The target is a glycolipid-binding protein from Pseudomonadota bacteria. The site is a patch of strands and loops, met by two helices of a 92-residue minibinder. Every structure and outcome here is a computed prediction, with no binding measured.

Target sequence: MITTAMWRRLDTPGHDVASLVQSDTGWLLHGVAVFLHELGPASVEYSVDLDPTWQTRGGHVRGHVAGNKFNHVITRDVDGWYLDGVLSAGTEQPCDLDYGFTPATNLQQLRRLALAPGRTAELSVVWFDIGVTALAVLPQRYERRGDTSYWYEAPTIPYEGLLDIAANGFVRLYPSLWAMESP

Starting binder: MSEVEENKLQMLLVAGKRIARAIGLKLVEEGKVEQIKRMAKKLIEVLDEYPEDKEARRLKKLVERYVKKIAKIGNKEENKEEKEKFKKEVIQ

Computed backbone of the complex, before any changes:
């Protein structure tokens, strides 16, 4: 079974489509985002490779922004996380990848956390967005406030909001940033 | 500044620009002004941790301008034209 979602950006023109597919070694999250980036039109294909317990093994992001191509490979080992083979400082502890240009990567974070209603988790994720020269650590907090609602905080960027999660596990509403295109 | 701190600042500037735009748009469109004002205050506070960085100062000024402009416009229906003009500035 293939799990899918599509989103509209709420702050600039843009759409994003993602799929989650089970593989022999866990899961593959794959998507494409097209949107109006600050520098110009963007077309971004992304993936996250996940083990059976929802930990991230790595990721890939490629495309172009304003006519400038990029192709980034994200990997990890015991020393930390690498952007295009270069170790990013301070990344030895996080086990989740977060792509700032898509709401898709909250899925595997929430599945790994497996929060029961009323419970809270703090974590750090490795963060990538278009144009960065290294990966960064993003502290986050989730609190499950209902069957489909999670209070979410990322204080160092900063962002906070009440996320709504669809039955398939993808974000349905990322306040002010994305909304799912609902049937 | 350490490499860790440099990477953190880069993240703040990339993500913060988008957060600032969202703040500007929501200050005009929604009745939940208090939550959006809290986000604006927090963004200004985090940017103030980097007073020597030119891009952090520019983003701070942008957010402050959004907050000031919305305070002058208010939430009344009669200010609809001013709100639409401001939304165009934020989208730019």
């Amino acid at each position: 079974m293939i799990t899918t979602a599509m989103w509209r950006r709420l702050d600039t023109p843009g759409h994003d489509v993602a799929s989650l597919v089970q593989s022999d070694t866990g899961w593959l999250l794959h998507g494409v985002a097209v949107f109006l980036h600050e520098l110009g039109p963007a077309s971004v294909e992304y993936s996250v490779d996940l083990d059976p317990t929802w930990q991230t093994r790595g990721g890939h992001v490629r495309g172009h922004v304003a006519g400038n191509k990029f192709n980034h490979v994200i990997t990890r080992d015991v020393d930390g996380w690498y952007l295009d083979g270069v170790l990013s400082a301070g990344t030895e502890q996080p086990c989740d990848l977060d792509y700032g240009f898509t709401p898709a990567t909250n899925l595997q974070q929430l599945r790994r956390l497996a929060l029961a209603p009323g419970r809270t988790a703090e974590l750090s994720v490795v963060w990538f967005d278009i144009g960065v020269t290294a990966l960064a650590v993003l502290p986050q907090r989730y609190e499950r406030r209902g069957d489909t609602s999670y209070w979410y905080e990322a204080p160092t960027i900063p962002y906070e909001g009440l996320l709504d999660i669809a039955a398939n596990g993808f974000v349905r509403l990322y306040p002010s940033l994305w909304a799912m295109e609902s049937p | 500044m350490s490499e860790v701190e440099e990477n953190k600042l880069q993240m703040l500037l990339v993500a913060g620009k988008r957060i600032a735009r969202a703040i500007g748009l929501k200050l005009v469109e929604e009745g939940k002004v208090e939550q959006i004002k809290r986000m604006a205050k927090k963004l200004i506070e985090v940017l103030d941790e980097y007073p020597e960085d030119k891009e952090a100062r520019r983003l701070k000024k942008l957010v402050e301008r959004y907050v000031k402009k919305i305070a002058k416009i208010g939430n009344k229906e009669e200010n609809k034209e001013e709100k639409e003009k401001f939304k165009k500035e934020v989208i730019q």

On the target, W127, A136, L138 and I157 form a hydrophobic surface, with acidic D11, E38 and E160 elsewhere in the site. All replacements are in the binder, and each trial builds on, and is compared with, the best design so far.

In the binder's first helix, M11 rests against target W127, A136, L138 and I157, and I19 against target Y159. Are M11W and I19Y likely to reinforce the interaction? No, they are predicted to undermine it badly. Y19 adds a hydrogen bond to the target's P158 backbone, but W11 loses A136, and binder N7 and K8 lose their contacts. The bulky tryptophan may be displacing the helix.

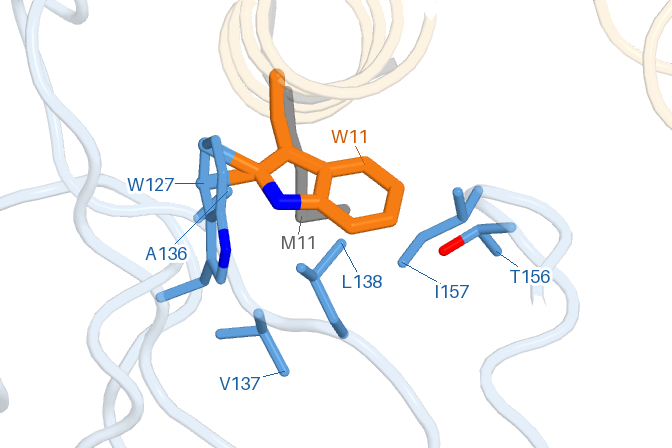
M11W beside target W127, A136, L138 and I157, with the old side chain gray, the new one orange and target residues blue. Only one of the repeated predictions is pictured each time, with dashes for its possible hydrogen bonds; some don't hold up in repeat predictions, and the text doesn't count them.

In the second helix, Q35 grazes target W151, E160 and G161, while L43 leans on target P158. Could Q35R and L43I give a tighter hold? No, the predicted hold stays similar. R35 finds no lasting partner, and I43 keeps the proline contact, which probably suits either hydrophobic side chain.

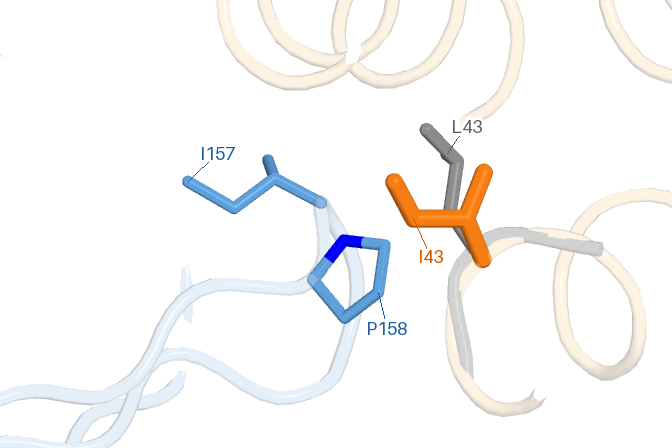
L43I beside target I157 and P158.

Binder G16 only brushes target I157. Binder R18, although near the target's positive R9, forms a salt bridge with D11, hydrogen-bonds to the L177 backbone and lies against L177 and W178. Does binding rise after G16Y and R18L? No, it is predicted to fall steeply. Y16 just skims target E38, and L18 keeps only L177. Losing arginine's polar bonds is a plausible cause, though tyrosine's bulk could contribute.

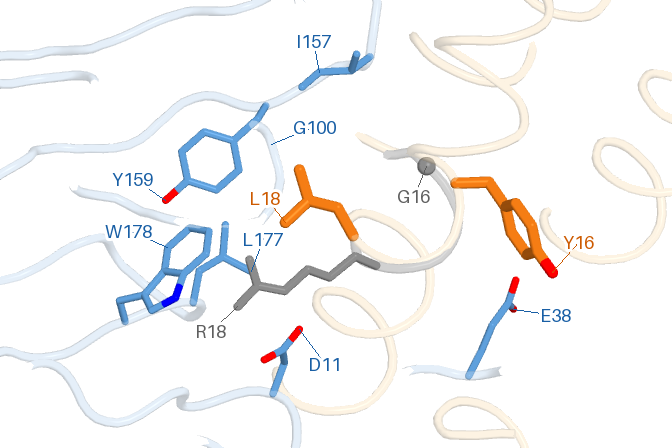
R18L and G16Y with target D11, E38, I157, L177 and W178.

Binder N7 hydrogen-bonds to the target's L135 backbone and touches A136, while binder K26 meets target S176. Is it true that N7L and K26M would impair recognition? No, predicted recognition stays steady. L7 trades the hydrogen bond for contact with target A134, and M26 stays against S176, so neither original side chain looks essential.

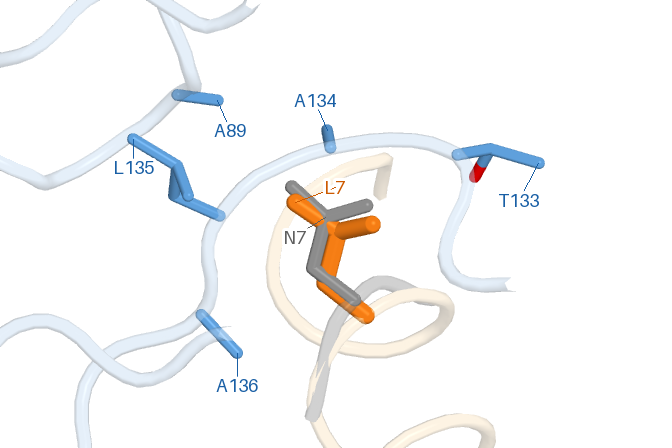
N7L near target A134, L135 and A136.

Binder K8 contacts target T156, K26 contacts S176, and V46 contacts P158. Is binding preserved with K8R, K26M and V46N? In the prediction it is preserved and improved, and all three are carried forward. R8 only grazes T156 and M26 keeps S176, but N46 hydrogen-bonds to the target backbone at P155, T156 and I157. An amide suits a loop's exposed backbone, making N46 the likeliest contributor, though it is not tested alone.

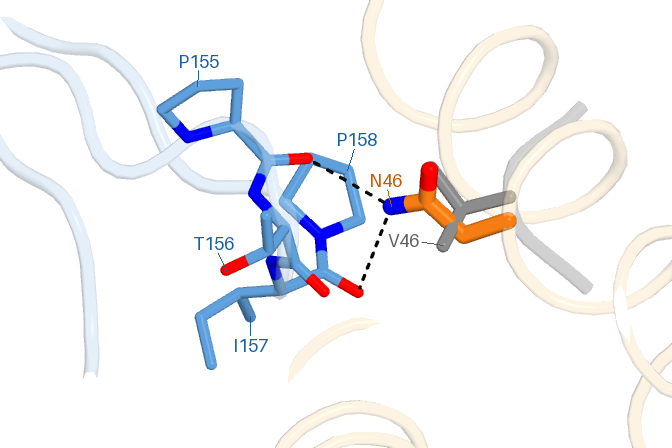
V46N beside target P155, T156, I157 and P158.

Binder E3 sits against target A89, and L43 against target P158. Do E3Q and L43M cost us any binding? No, binding is expected to hold. Both contacts survive. The alanine offers no charge for E3 to pair with, and methionine apparently covers the proline as well as leucine does.

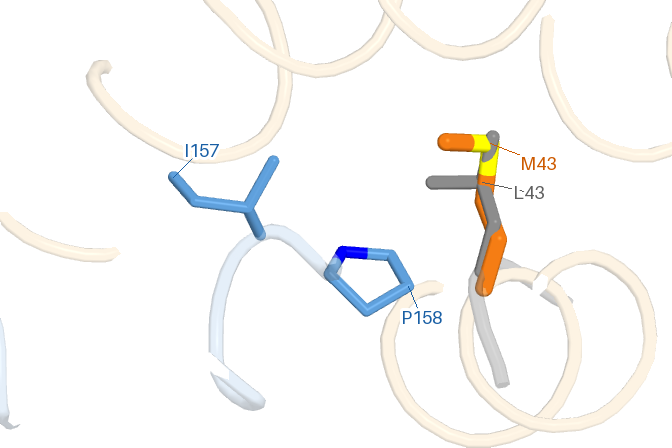
L43M beside target I157 and P158.

Binder A15 touches target I157, and M26 touches target S176. Are A15Q and M26L likely to reinforce the interaction? No, they likely leave it as is. Q15 keeps I157, reaches target W127 and hydrogen-bonds to D129, while L26 keeps S176. The cost of pulling water off an amide may offset the new bond.

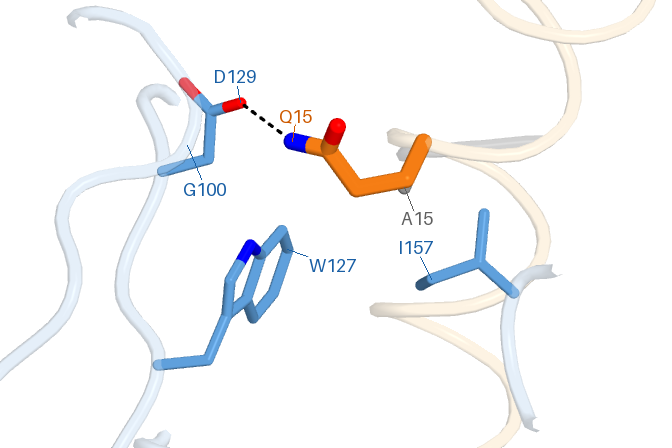
A15Q with target W127, D129 and I157.

Binder V4 meets target A89, N7 engages L135 and A136, and A15 touches I157. Could V4T, N7G and A15V tighten the hold? No, the predicted hold is looser. V15 adds target W127, but T4 and G7 make only faint contact, and binder M11 and I19 both lose I157. Glycine may weaken the helix, or valine may crowd its neighbours.

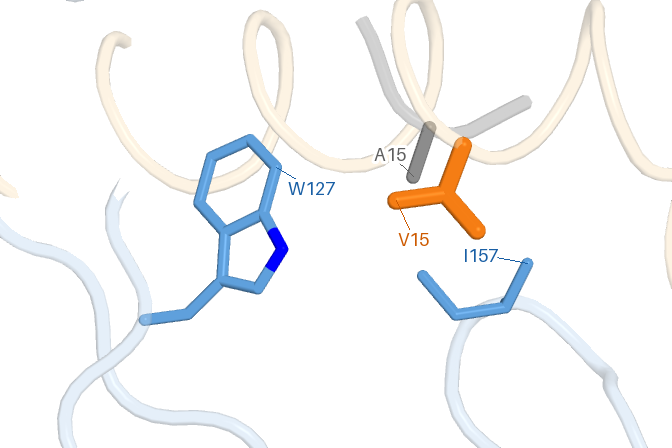
A15V beside target W127 and I157.

Binder M11 spans the target's hydrophobic surface, and N46 bonds to the backbone of its P155–I157 loop. Does binding rise after M11W and N46V? No, the prediction is a sharp fall. W11 keeps target W127 and A136 but loses L138 and I157, and valine's side chain cannot make hydrogen bonds. Either loss could be responsible.

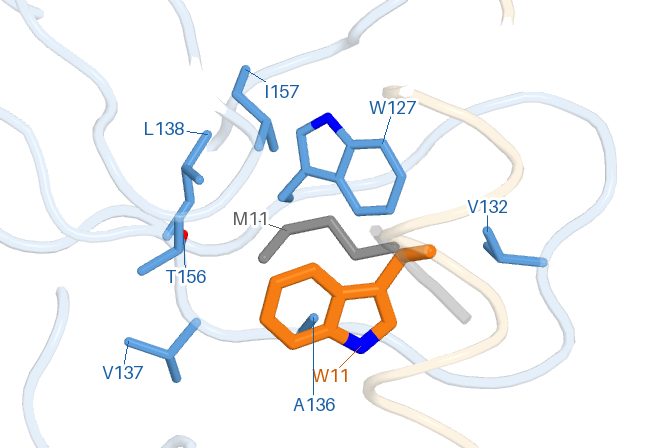
M11W with target W127, A136, L138 and I157.

Binder Q10 touches target V132 and hydrogen-bonds to both the side chain and backbone of T133. M11 covers the hydrophobic surface, and N46 holds the loop. Would Q10R, M11I and N46V impair recognition? Yes, severely, according to the prediction. R10 keeps only a bond to T133, I11 misses target I157, and V46 merely skims the loop. Branched isoleucine may lack methionine's reach, but the three effects cannot be separated.

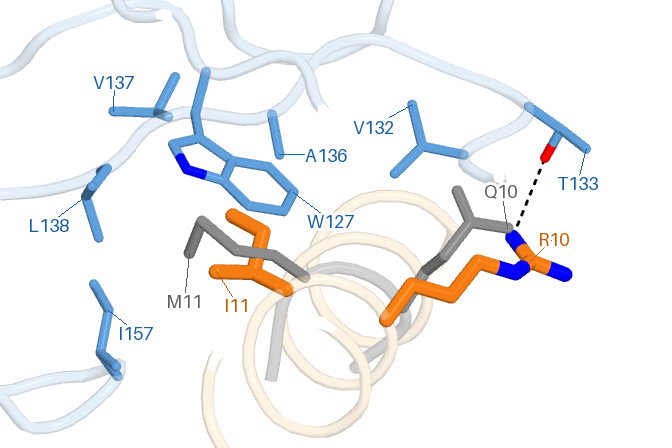
M11I and Q10R with target W127, V132, T133, A136, L138 and I157.

Binder Q10 engages target V132 and T133, I19 lies against I157 and Y159, and A22 grazes L177. Is binding preserved with Q10L, I19M and A22L? Yes, predicted binding is essentially preserved. L10 touches the same residues without hydrogen bonds, M19 meets target I157, P158 and L177, and L22 reaches S176 and L177. Added hydrophobic contact may balance the lost bonds.

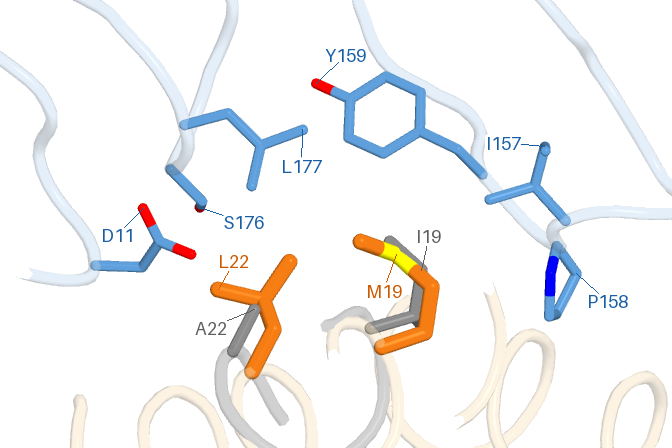
I19M and A22L with target I157, P158, Y159, S176 and L177.

Binder R18 pairs with target D11 and contacts L177 and W178, while R38 pairs with target E160. Do R18L and R38N cost us anything? Yes, predicted binding drops. L18 again keeps only L177, and N38 has no lasting contact. Two salt bridges disappear, and this second setback with R18L suggests that D11 favors a positive partner.

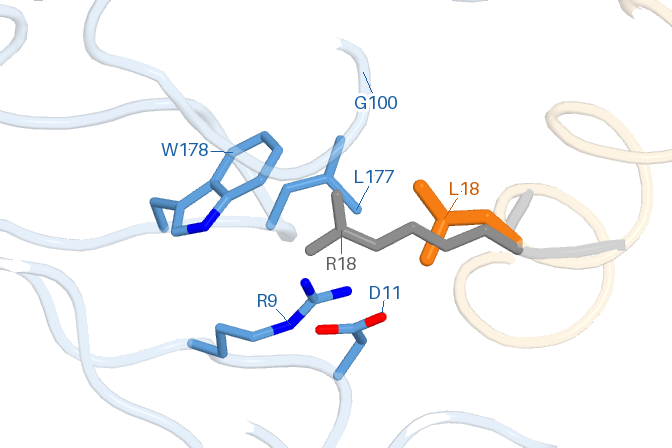
R18L with target R9, D11, L177 and W178.

Binder M11 reaches from target W127 and A136 to L138 and I157, and L43 leans on P158. Are M11F and L43M likely to reinforce the interaction? No, they likely undermine it. M43 keeps P158, but F11 leaves L138 and I157 for target F128, V132 and L135. Since L43M was tolerated earlier, the rigid ring is the main suspect.

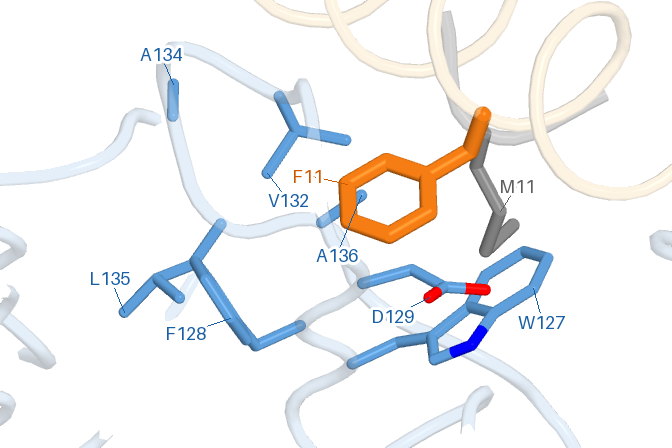
M11F with target W127, F128, V132, L135 and A136.

Binder Q10 bonds to target T133, M11 sits on the hydrophobic surface, and Q35 now bonds to the target's E160 backbone. Could Q10L, M11W and Q35K give a tighter hold? No, the modelled hold is far looser. L10 and K35 touch V132 and E160 without hydrogen bonds. W11 abandons L138 and I157 for the target loop around V132, bonding to the A134 backbone, and binder E3 and V4 lose A89. Once more, a ring at position 11 seems to fit poorly.

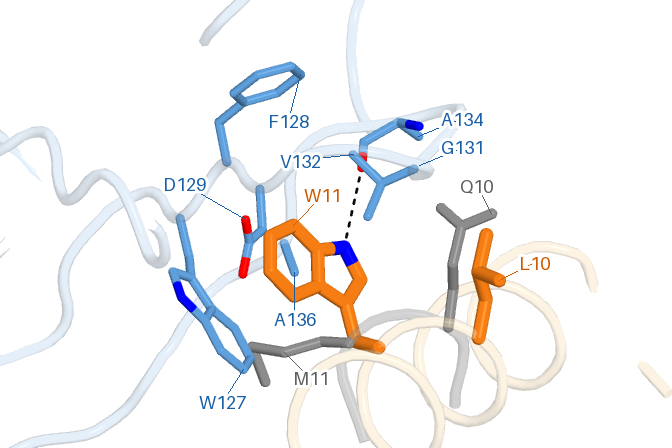
M11W and Q10L with target W127, F128, D129, V132, A134 and A136.

Neither L27, in the binder's first helix, nor V33, in the following loop, makes lasting contact with the target. Does binding rise after L27F and V33L? Yes, it is predicted to rise, and both are carried forward. The new residues also stay off the target, so contacts do not explain the gain. Better packing within the binder is one possibility.

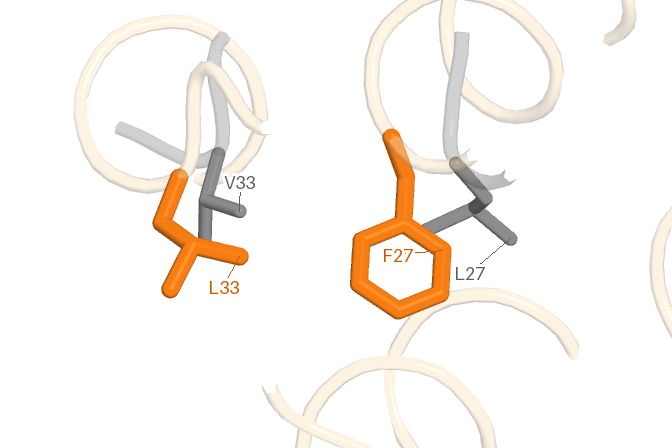
L27F and V33L, with no target residue close enough to draw.

Binder Q10 hydrogen-bonds to target T133, and I19 now touches I157, P158 and Y159. Is it true that Q10E and I19V would impair recognition? No, recognition is expected to stay steady. E10 retains the T133 bonds, and the smaller V19 gives up only Y159, apparently leaving enough hydrophobic contact.

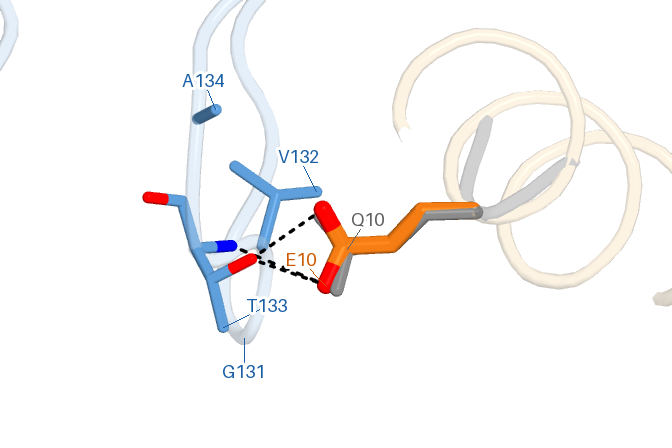
Q10E beside target V132 and T133.

I36, in the binder's second helix, and V67, in its third, have no persistent target contacts. Is binding preserved with I36P and V67A? It is predicted to improve, and both are kept. Neither new residue engages the target, but binder L12 regains target I157 and binder E30 gains a hydrogen bond to S176. A small shift in the helices could account for this, though the cause is uncertain.

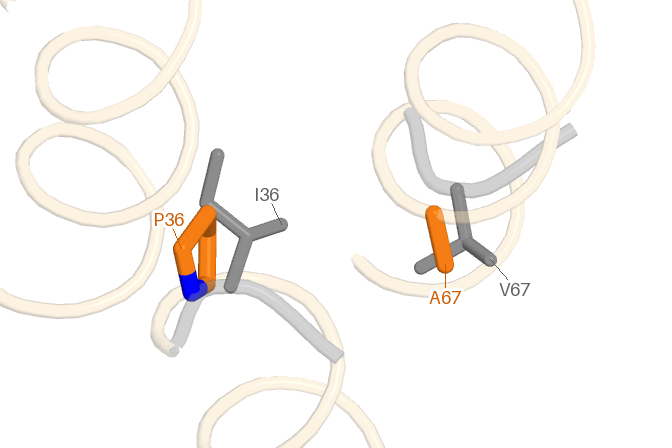
I36P and V67A, with no target residue close enough to draw.

The best design overall carries K8R, K26M, L27F, V33L, I36P, V46N and V67A. It is predicted to be far better than the start, with a confidently modelled interface.

Final binder: MSEVEENRLQMLLVAGKRIARAIGLMFVEEGKLEQPKRMAKKLIENLDEYPEDKEARRLKKLVERYAKKIAKIGNKEENKEEKEKFKKEVIQ

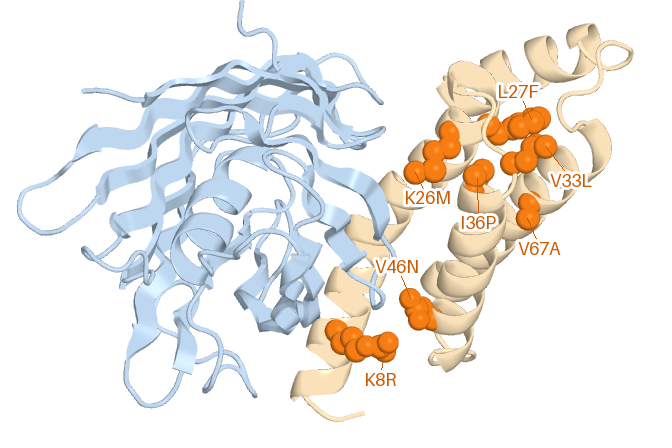
The final complex, with the target pale blue, the binder pale orange and side chains that differ from the start as orange spheres.

The predictions favor a flexible, unbranched methionine at binder position 11, spanning target W127, A136, L138 and I157. They favor arginine at 18, facing target D11, L177 and W178, and asparagine at 46 for the P155–I157 backbone. Binder R38 and K17 add salt bridges to target E160 and E38, while moderately sized hydrophobic side chains at 19 and 43 cover the region around P158. Positions 10 and 26 accept both polar and hydrophobic residues, and changes away from the interface are worth exploring.

The predictions argue against aromatic rings or isoleucine at 11, leucine at 18, and a return to valine at 46. Each was tested only alongside other replacements, but every trial containing one fared worse.